# Editing a minibinder against a putative pterin-4-alpha-carbinolamine dehydratase

The target is a bacterial putative pterin-4-alpha-carbinolamine dehydratase.

Target sequence: MLGSINVTNIKLVIKKMVEQLTQRQCTACTGDSSPVSEEDIKQLKPQIPDWKIEDENGQLRLVRTYEFSNFKKALAFTQKIGDKAEEEGHHPSLLTEWGKVTVIWWTHAINGLHENDFIMAAKTDQIAGD

Starting minibinder: DEYFLVNQANVDGVRIGEFQNSKGRIEFMELWLGNRFLLLFEPRKRRVSYYLPKTGRDYVDTFKTFDEQLDFAEDLLRELLQ

All structures here are computed, and every verdict on binding comes from a predicted interface score, not a measurement.

## The binder's helix and the loop at position 25

Arg25Gln + Glu74Gln leaves the score essentially unchanged, so the starting design stays. On the binder's helix, Gln74 keeps the hydrogen bond to target Thr8 but, being neutral, loses the salt bridge to target Lys11. In the loop, position 25 lets go of target Gln25. Neither lost contact appears essential.

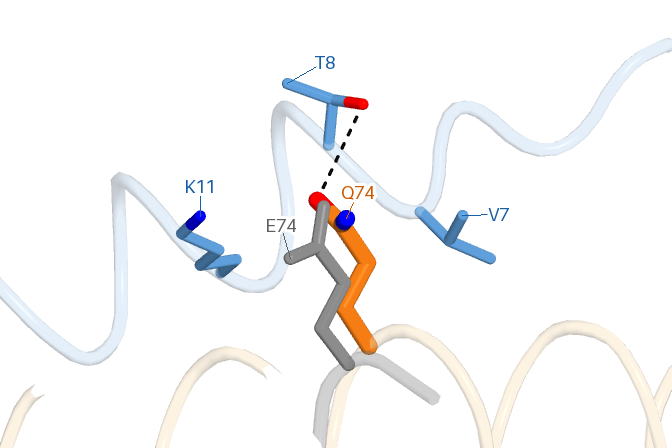
Glu74Gln beside target Val7, Thr8 and Lys11, with the old side chain gray, the new one orange and the target's residues blue. Here and below, any dashes link polar atoms that lie close in one sampled model; some don't hold up in repeat predictions, and the text doesn't count them.

Arg25Tyr + Arg57Lys is superior by the score and becomes the best design so far. Where the binder's Arg25 simply lies against target Gln25, the tyrosine also covers target Gln23 and hydrogen-bonds to target Glu88 and Lys123. A flat ring with a polar tip plausibly suits this polar patch. Position 57 has no lasting contact either way, though the edits are not tested apart.

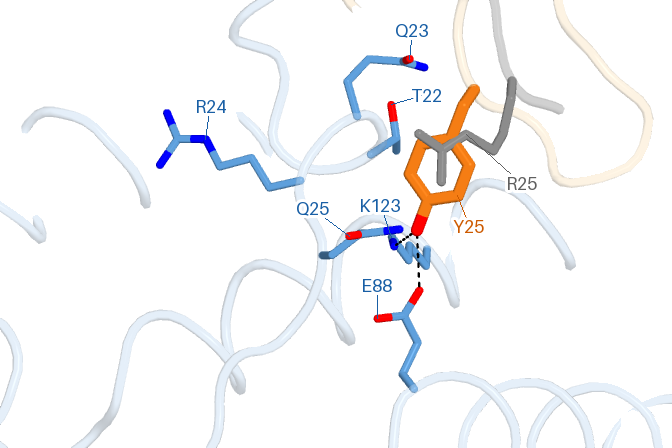
Arg25Tyr among target Gln23, Gln25, Glu88 and Lys123.

## The second strand and the adjoining loop

Glu18Gln + Gln20Glu is inferior by the score and is dropped. The binder's Gln18 settles against target Met17 and hydrogen-bonds to its backbone, while Glu20 only grazes target Gln23. The cost may lie in the loop, where Gly24 loses its backbone bond to target Gln23 and Tyr25 lifts off target Gln23 and Gln25.

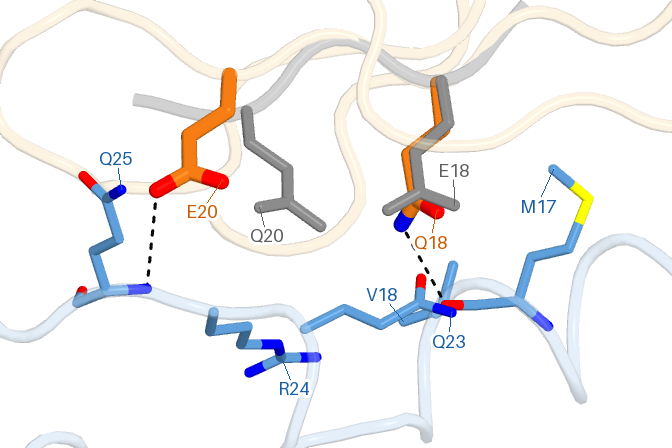
Glu18Gln + Gln20Glu near target Met17 and Gln23, with the old binder laid onto the new pose.

Gln20Met + Asp71Glu also scores as inferior to the best design so far. The binder's Glu71 preserves the salt bridge to target Lys11, and Met20 merely brushes target Gln23, a polar neighbor with little to offer it. Binder Ile26 loses its packing against target Met17 and Val18, which may explain the decline.

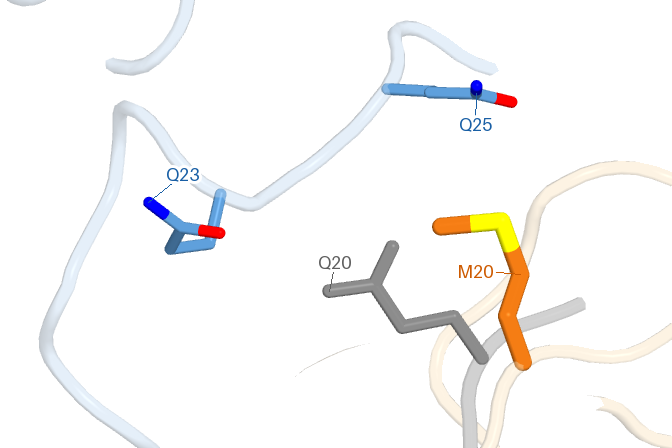
Gln20Met near target Gln23 and Gln25, with the old binder overlaid on the new pose.

With Tyr25Arg + Ile26Pro + Thr62Ser + Phe66Leu, the score is inferior. The pose shifts, and the tyrosine's hydrogen bonds go. Proline, which has no amide hydrogen and restricts the backbone, keeps neither Ile26's packing nor its backbone bond to target Gln23. The binder's Leu66 still reaches target Val18 and position 62 stays out of contact, so the loop is the likelier source of trouble.

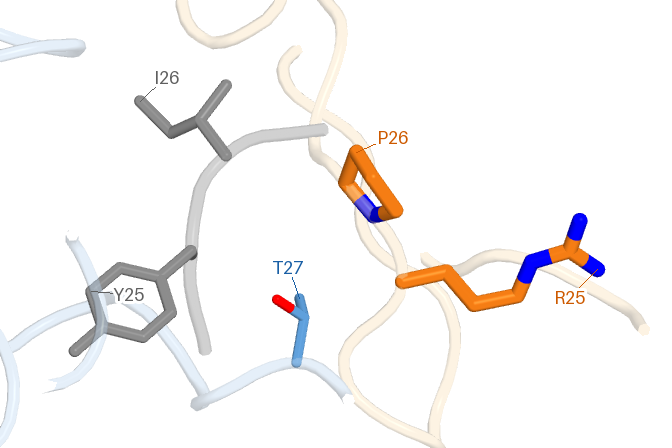
Tyr25Arg + Ile26Pro near target Thr27, with the old binder laid onto the new pose.

## The hydrophobic face of the sheet and helix

Val11Gly + Ile16Val + Lys23Tyr + Phe41Tyr is far inferior by the score. Glycine removes the side chain that rests on target Asn9, Ile10 and Val13, and the shorter Val16 also gives up target Val13. The binder's Tyr41 still meets target Ile14, while Tyr23 finds no stable partner. Thinner cover over the target's hydrophobic helix is a reasonable explanation.

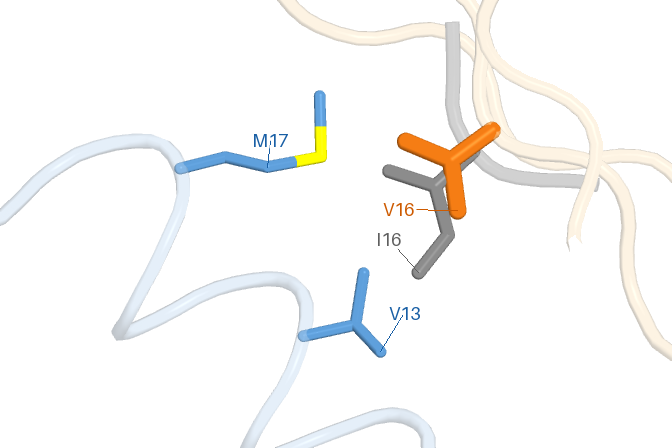
Ile16Val beside target Val13 and Met17, with the old binder overlaid on the new pose.

Leu31Met + Leu70Phe + Leu77Ser + Leu81Arg likewise proves far inferior. The original leucines cover a strip that includes target Ile5, Val7, Ile10 and Ile14. The variant cannot be placed reliably, so its contacts are unknown, but a small polar serine and a charged arginine would be expected to suit that strip poorly.

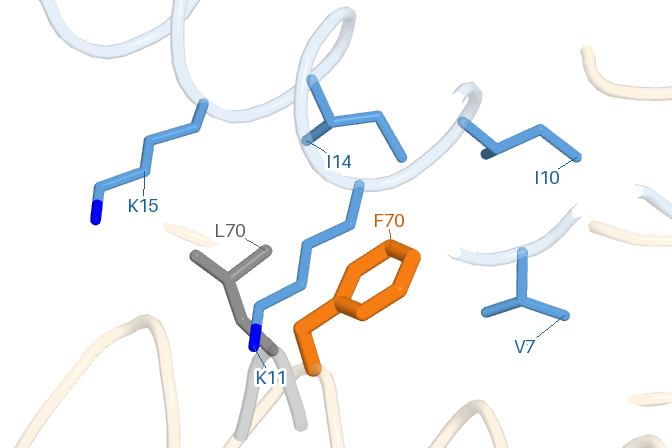
Leu70Phe with target Val7, Ile10, Lys11, Ile14 and Lys15.

For Asp12Glu + Glu18Gln, the result is inferior by the score. The binder's Glu12 retains the bond to the backbone of target Asn6, and Gln18 again bonds to that of target Met17. The pose moves, giving binder Arg44 a salt bridge to target Glu115 but loosening the loop from target Gln23 and Gln25. The new contacts apparently do not repay that loss.

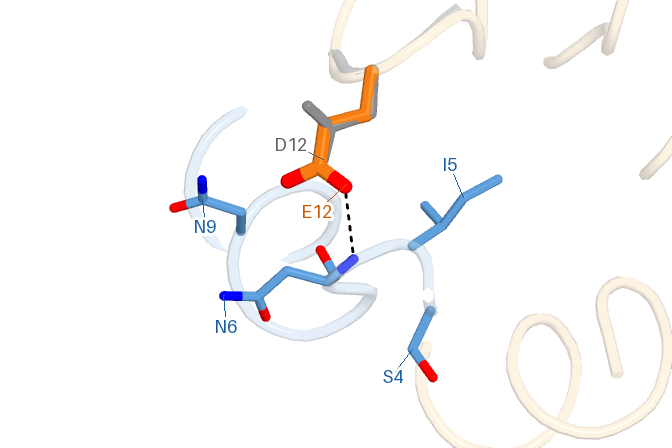
Asp12Glu near target Ser4, Ile5, Asn6 and Asn9, with the old binder laid onto the new pose.

Ala9Ile + Asp12Ala + Ile26Thr + Leu70Trp comes out far inferior, with no trustworthy pose to inspect. Alanine cannot make aspartate's side-chain bond to target Asn6, threonine offers target Met17 and Val18 less hydrophobic surface, and tryptophan may be too bulky against target Lys11, Ile14 and Lys15. Any of these could contribute.

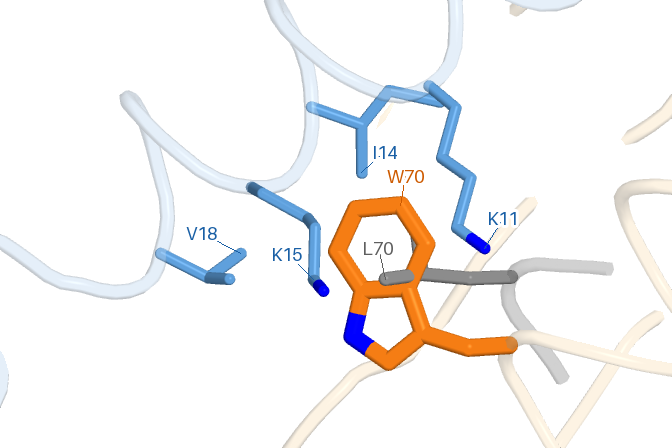
Leu70Trp with target Lys11, Ile14, Lys15 and Val18.

Ile16Ser + Leu70Lys is far inferior by the score, and again the docking is uncertain. Serine replaces a hydrophobic partner for target Val13 and Met17. In the earlier pose, lysine would put a positive charge by target Ile14, between target Lys11 and Lys15, which is probably unfavorable.

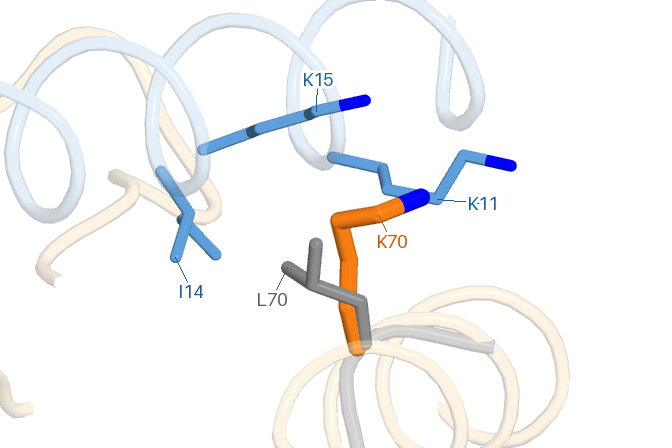
Leu70Lys near target Lys11, Ile14 and Lys15, with the variant laid onto the earlier design's pose.

Gln20Glu + Met29Ile + Phe41Leu + Phe66Leu is superior by the score, and all these edits join the best design so far. The binder's Ile29 keeps target Met17 and Leu66 keeps target Val18, but positions 29 and 41 ease off target Ile14, and 66 leaves target Lys15. Glu20 remains marginal. Elsewhere, binder Ile16 reaches target Ile10 and binder Glu18 hydrogen-bonds to target Gln20. Compact, still hydrophobic side chains may let the surfaces settle better, but the contacts do not clearly explain the gain.

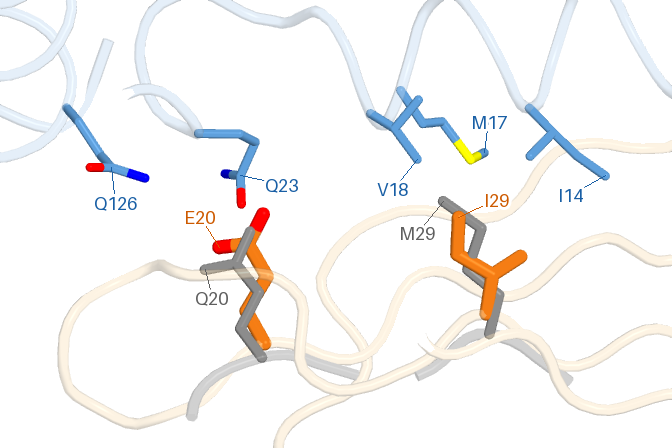
Met29Ile + Gln20Glu with target Ile14, Met17, Val18, Gln23 and Gln126.

## The loop and the strands around target Met17

Against this updated design, Glu2Pro + Glu20Gln + Lys23Ser + Tyr25Arg is far inferior. The binder's Arg25 leans on target Gln25 without the tyrosine's bonds to target Glu88 and Lys123, and binder Asp67 loses a salt bridge to target Lys15. The other edited positions have little or no contact to lose, which points toward position 25 without isolating it.

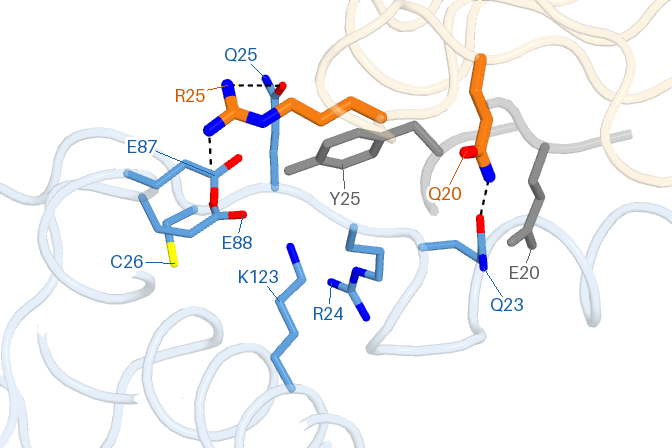
Tyr25Arg + Glu20Gln among target Gln23, Gln25, Glu88 and Lys123.

Glu2Arg + Glu18Met + Ile26Arg + Arg78Asp also gives a far inferior score. The binder's Met18 trades a hydrogen bond to target Gln20 for contact with target Val18. Arg26 bonds to the backbone of target Val18, but abandons target Gln23 and sits near the like charge of target Arg24. On the binder's helix, the short Asp78 no longer bonds to target Thr8. Both loop and helix may therefore suffer.

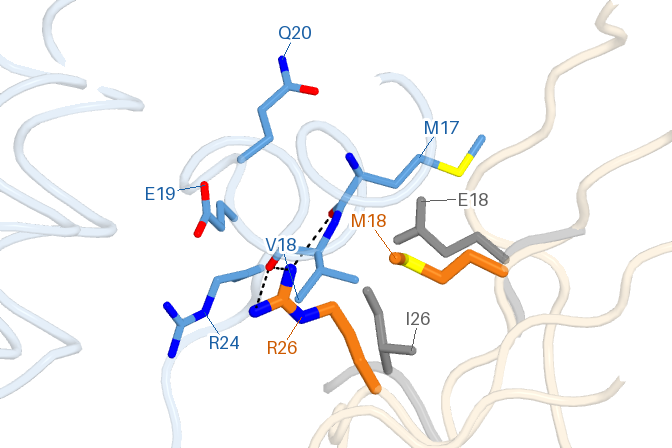
Ile26Arg + Glu18Met near target Met17, Val18 and Arg24, with the old binder overlaid on the new pose.

Tyr25Arg + Ile26Pro, now without other edits, is far inferior by the score. Arginine moves to target Thr27 and proline to target Arg24, and the backbone bonds from binder positions 24 and 26 to target Gln23 disappear. Changing this loop pair alone is enough for a large fall in predicted binding.

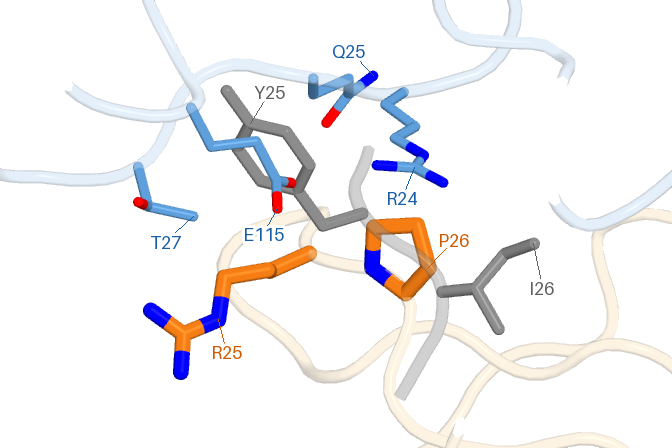
Tyr25Arg + Ile26Pro near target Arg24, Gln25 and Thr27, with the old binder laid onto the new pose.

The score rates Asn7Ile + Tyr25Ile + Arg78Asp + Gln82Arg inferior. The binder's Ile7 gains contact with target Met17, but Ile25, lacking a hydroxyl, cannot bond to target Glu88 or Lys123. Asp78 again forfeits the bond to target Thr8, and position 82 stays peripheral. Hydrophobic bulk alone seems a poor substitute for tyrosine, though the helix edit confounds that reading.

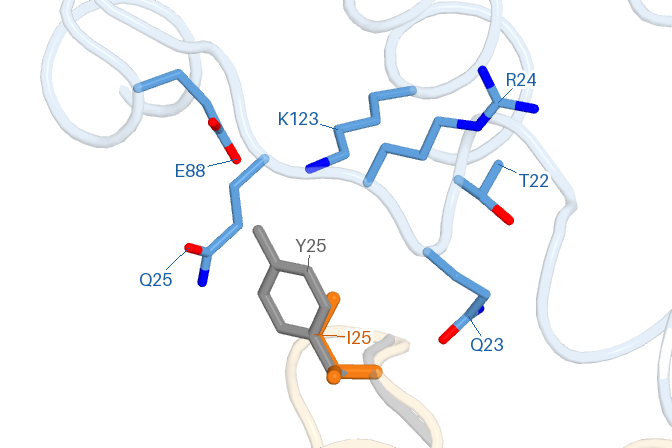
Tyr25Ile with target Thr22, Gln23, Gln25, Glu88 and Lys123.

Ala9Leu + Glu18Gln is superior by the score and is carried forward. Leucine reaches target Met17, which alanine only skims, while the binder's Gln18 stays against that methionine but loses the bond to target Gln20. Fuller burial of the methionine is a plausible reason. Since Glu18Gln also appears in inferior variants, it cannot be called helpful in itself.

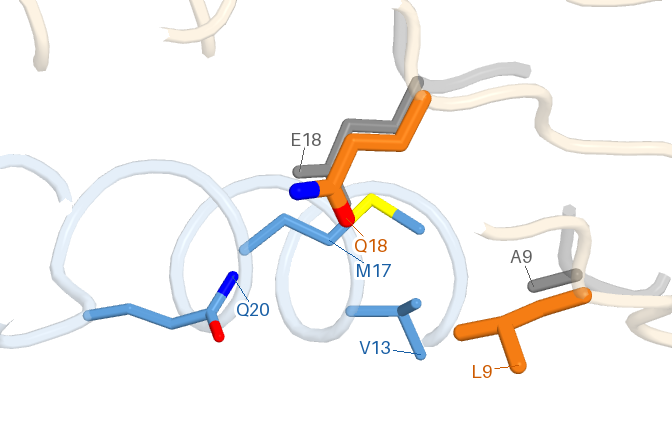
Ala9Leu + Glu18Gln beside target Val13, Met17 and Gln20.

Gln18Glu + Tyr25Arg is far inferior to the best design so far. Position 18 touches target Met17 either way, but arginine loses the bonds to target Glu88 and Lys123. Its neighbors let go too: binder Glu20 and Gly24 from target Gln126, and binder Lys23 from target Glu87. This suggests that tyrosine helps seat the whole loop.

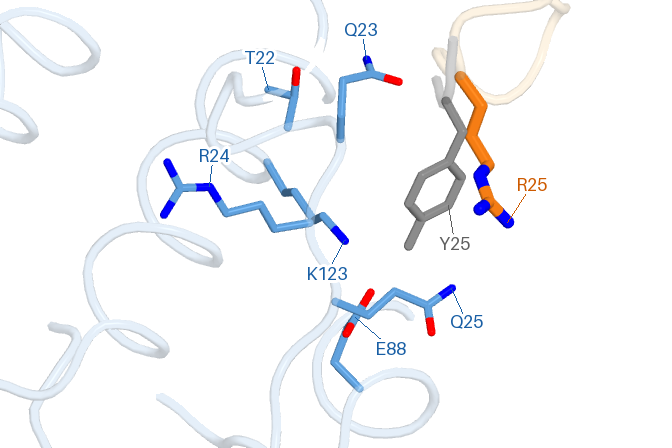
Tyr25Arg among target Gln23, Gln25, Glu88 and Lys123.

## The whole interface

The overall best design carries Ala9Leu + Glu18Gln + Gln20Glu + Arg25Tyr + Met29Ile + Phe41Leu + Arg57Lys + Phe66Leu. It is far superior to the start by the score, and its interface is confidently predicted.

Final sequence: DEYFLVNQLNVDGVRIGQFENSKGYIEFIELWLGNRFLLLLEPRKRRVSYYLPKTGKDYVDTFKTLDEQLDFAEDLLRELLQ

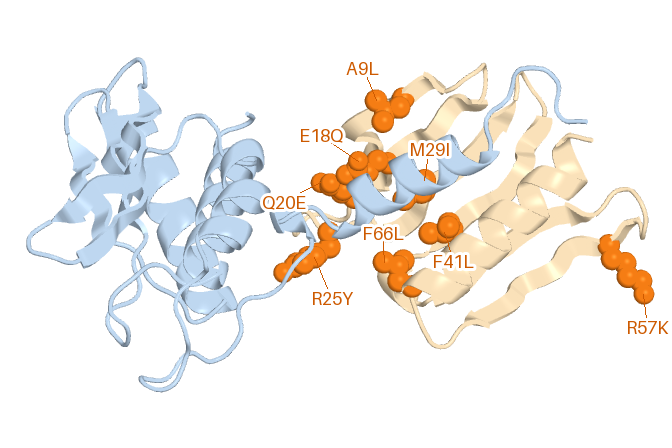
The final complex, with the target pale blue, the binder pale orange and side chains that differ from the start as orange spheres.

The predictions favor a continuous aliphatic face against target Ile5, Val7, Ile10, Ile14, Met17 and Val18. The binder supplies it with Leu9, Val11, Val14, Ile16, Ile29 and Leu31 on the sheet, and Leu66, Leu70, Leu77 and Leu81 on the helix. Along its border, binder Asp67, Asp71 and Glu74 pair with target Lys15 and Lys11, although the Glu74 salt bridge looks dispensable. Binder Asp12 and Arg78 hydrogen-bond to target Asn6 and Thr8, respectively.

In the binder's loop, the predictions favor Tyr25, reaching target Glu88 and Lys123, and the hydrophobic Ile26, with the backbone at 24 and 26 bonded to target Gln23. Every variant that replaces Tyr25 or Ile26 is inferior, though always with other edits present. The predictions also disfavor combinations that put glycine, serine or a charge into the hydrophobic face, place an aromatic ring at position 70, or gain peripheral contacts while unseating the loop.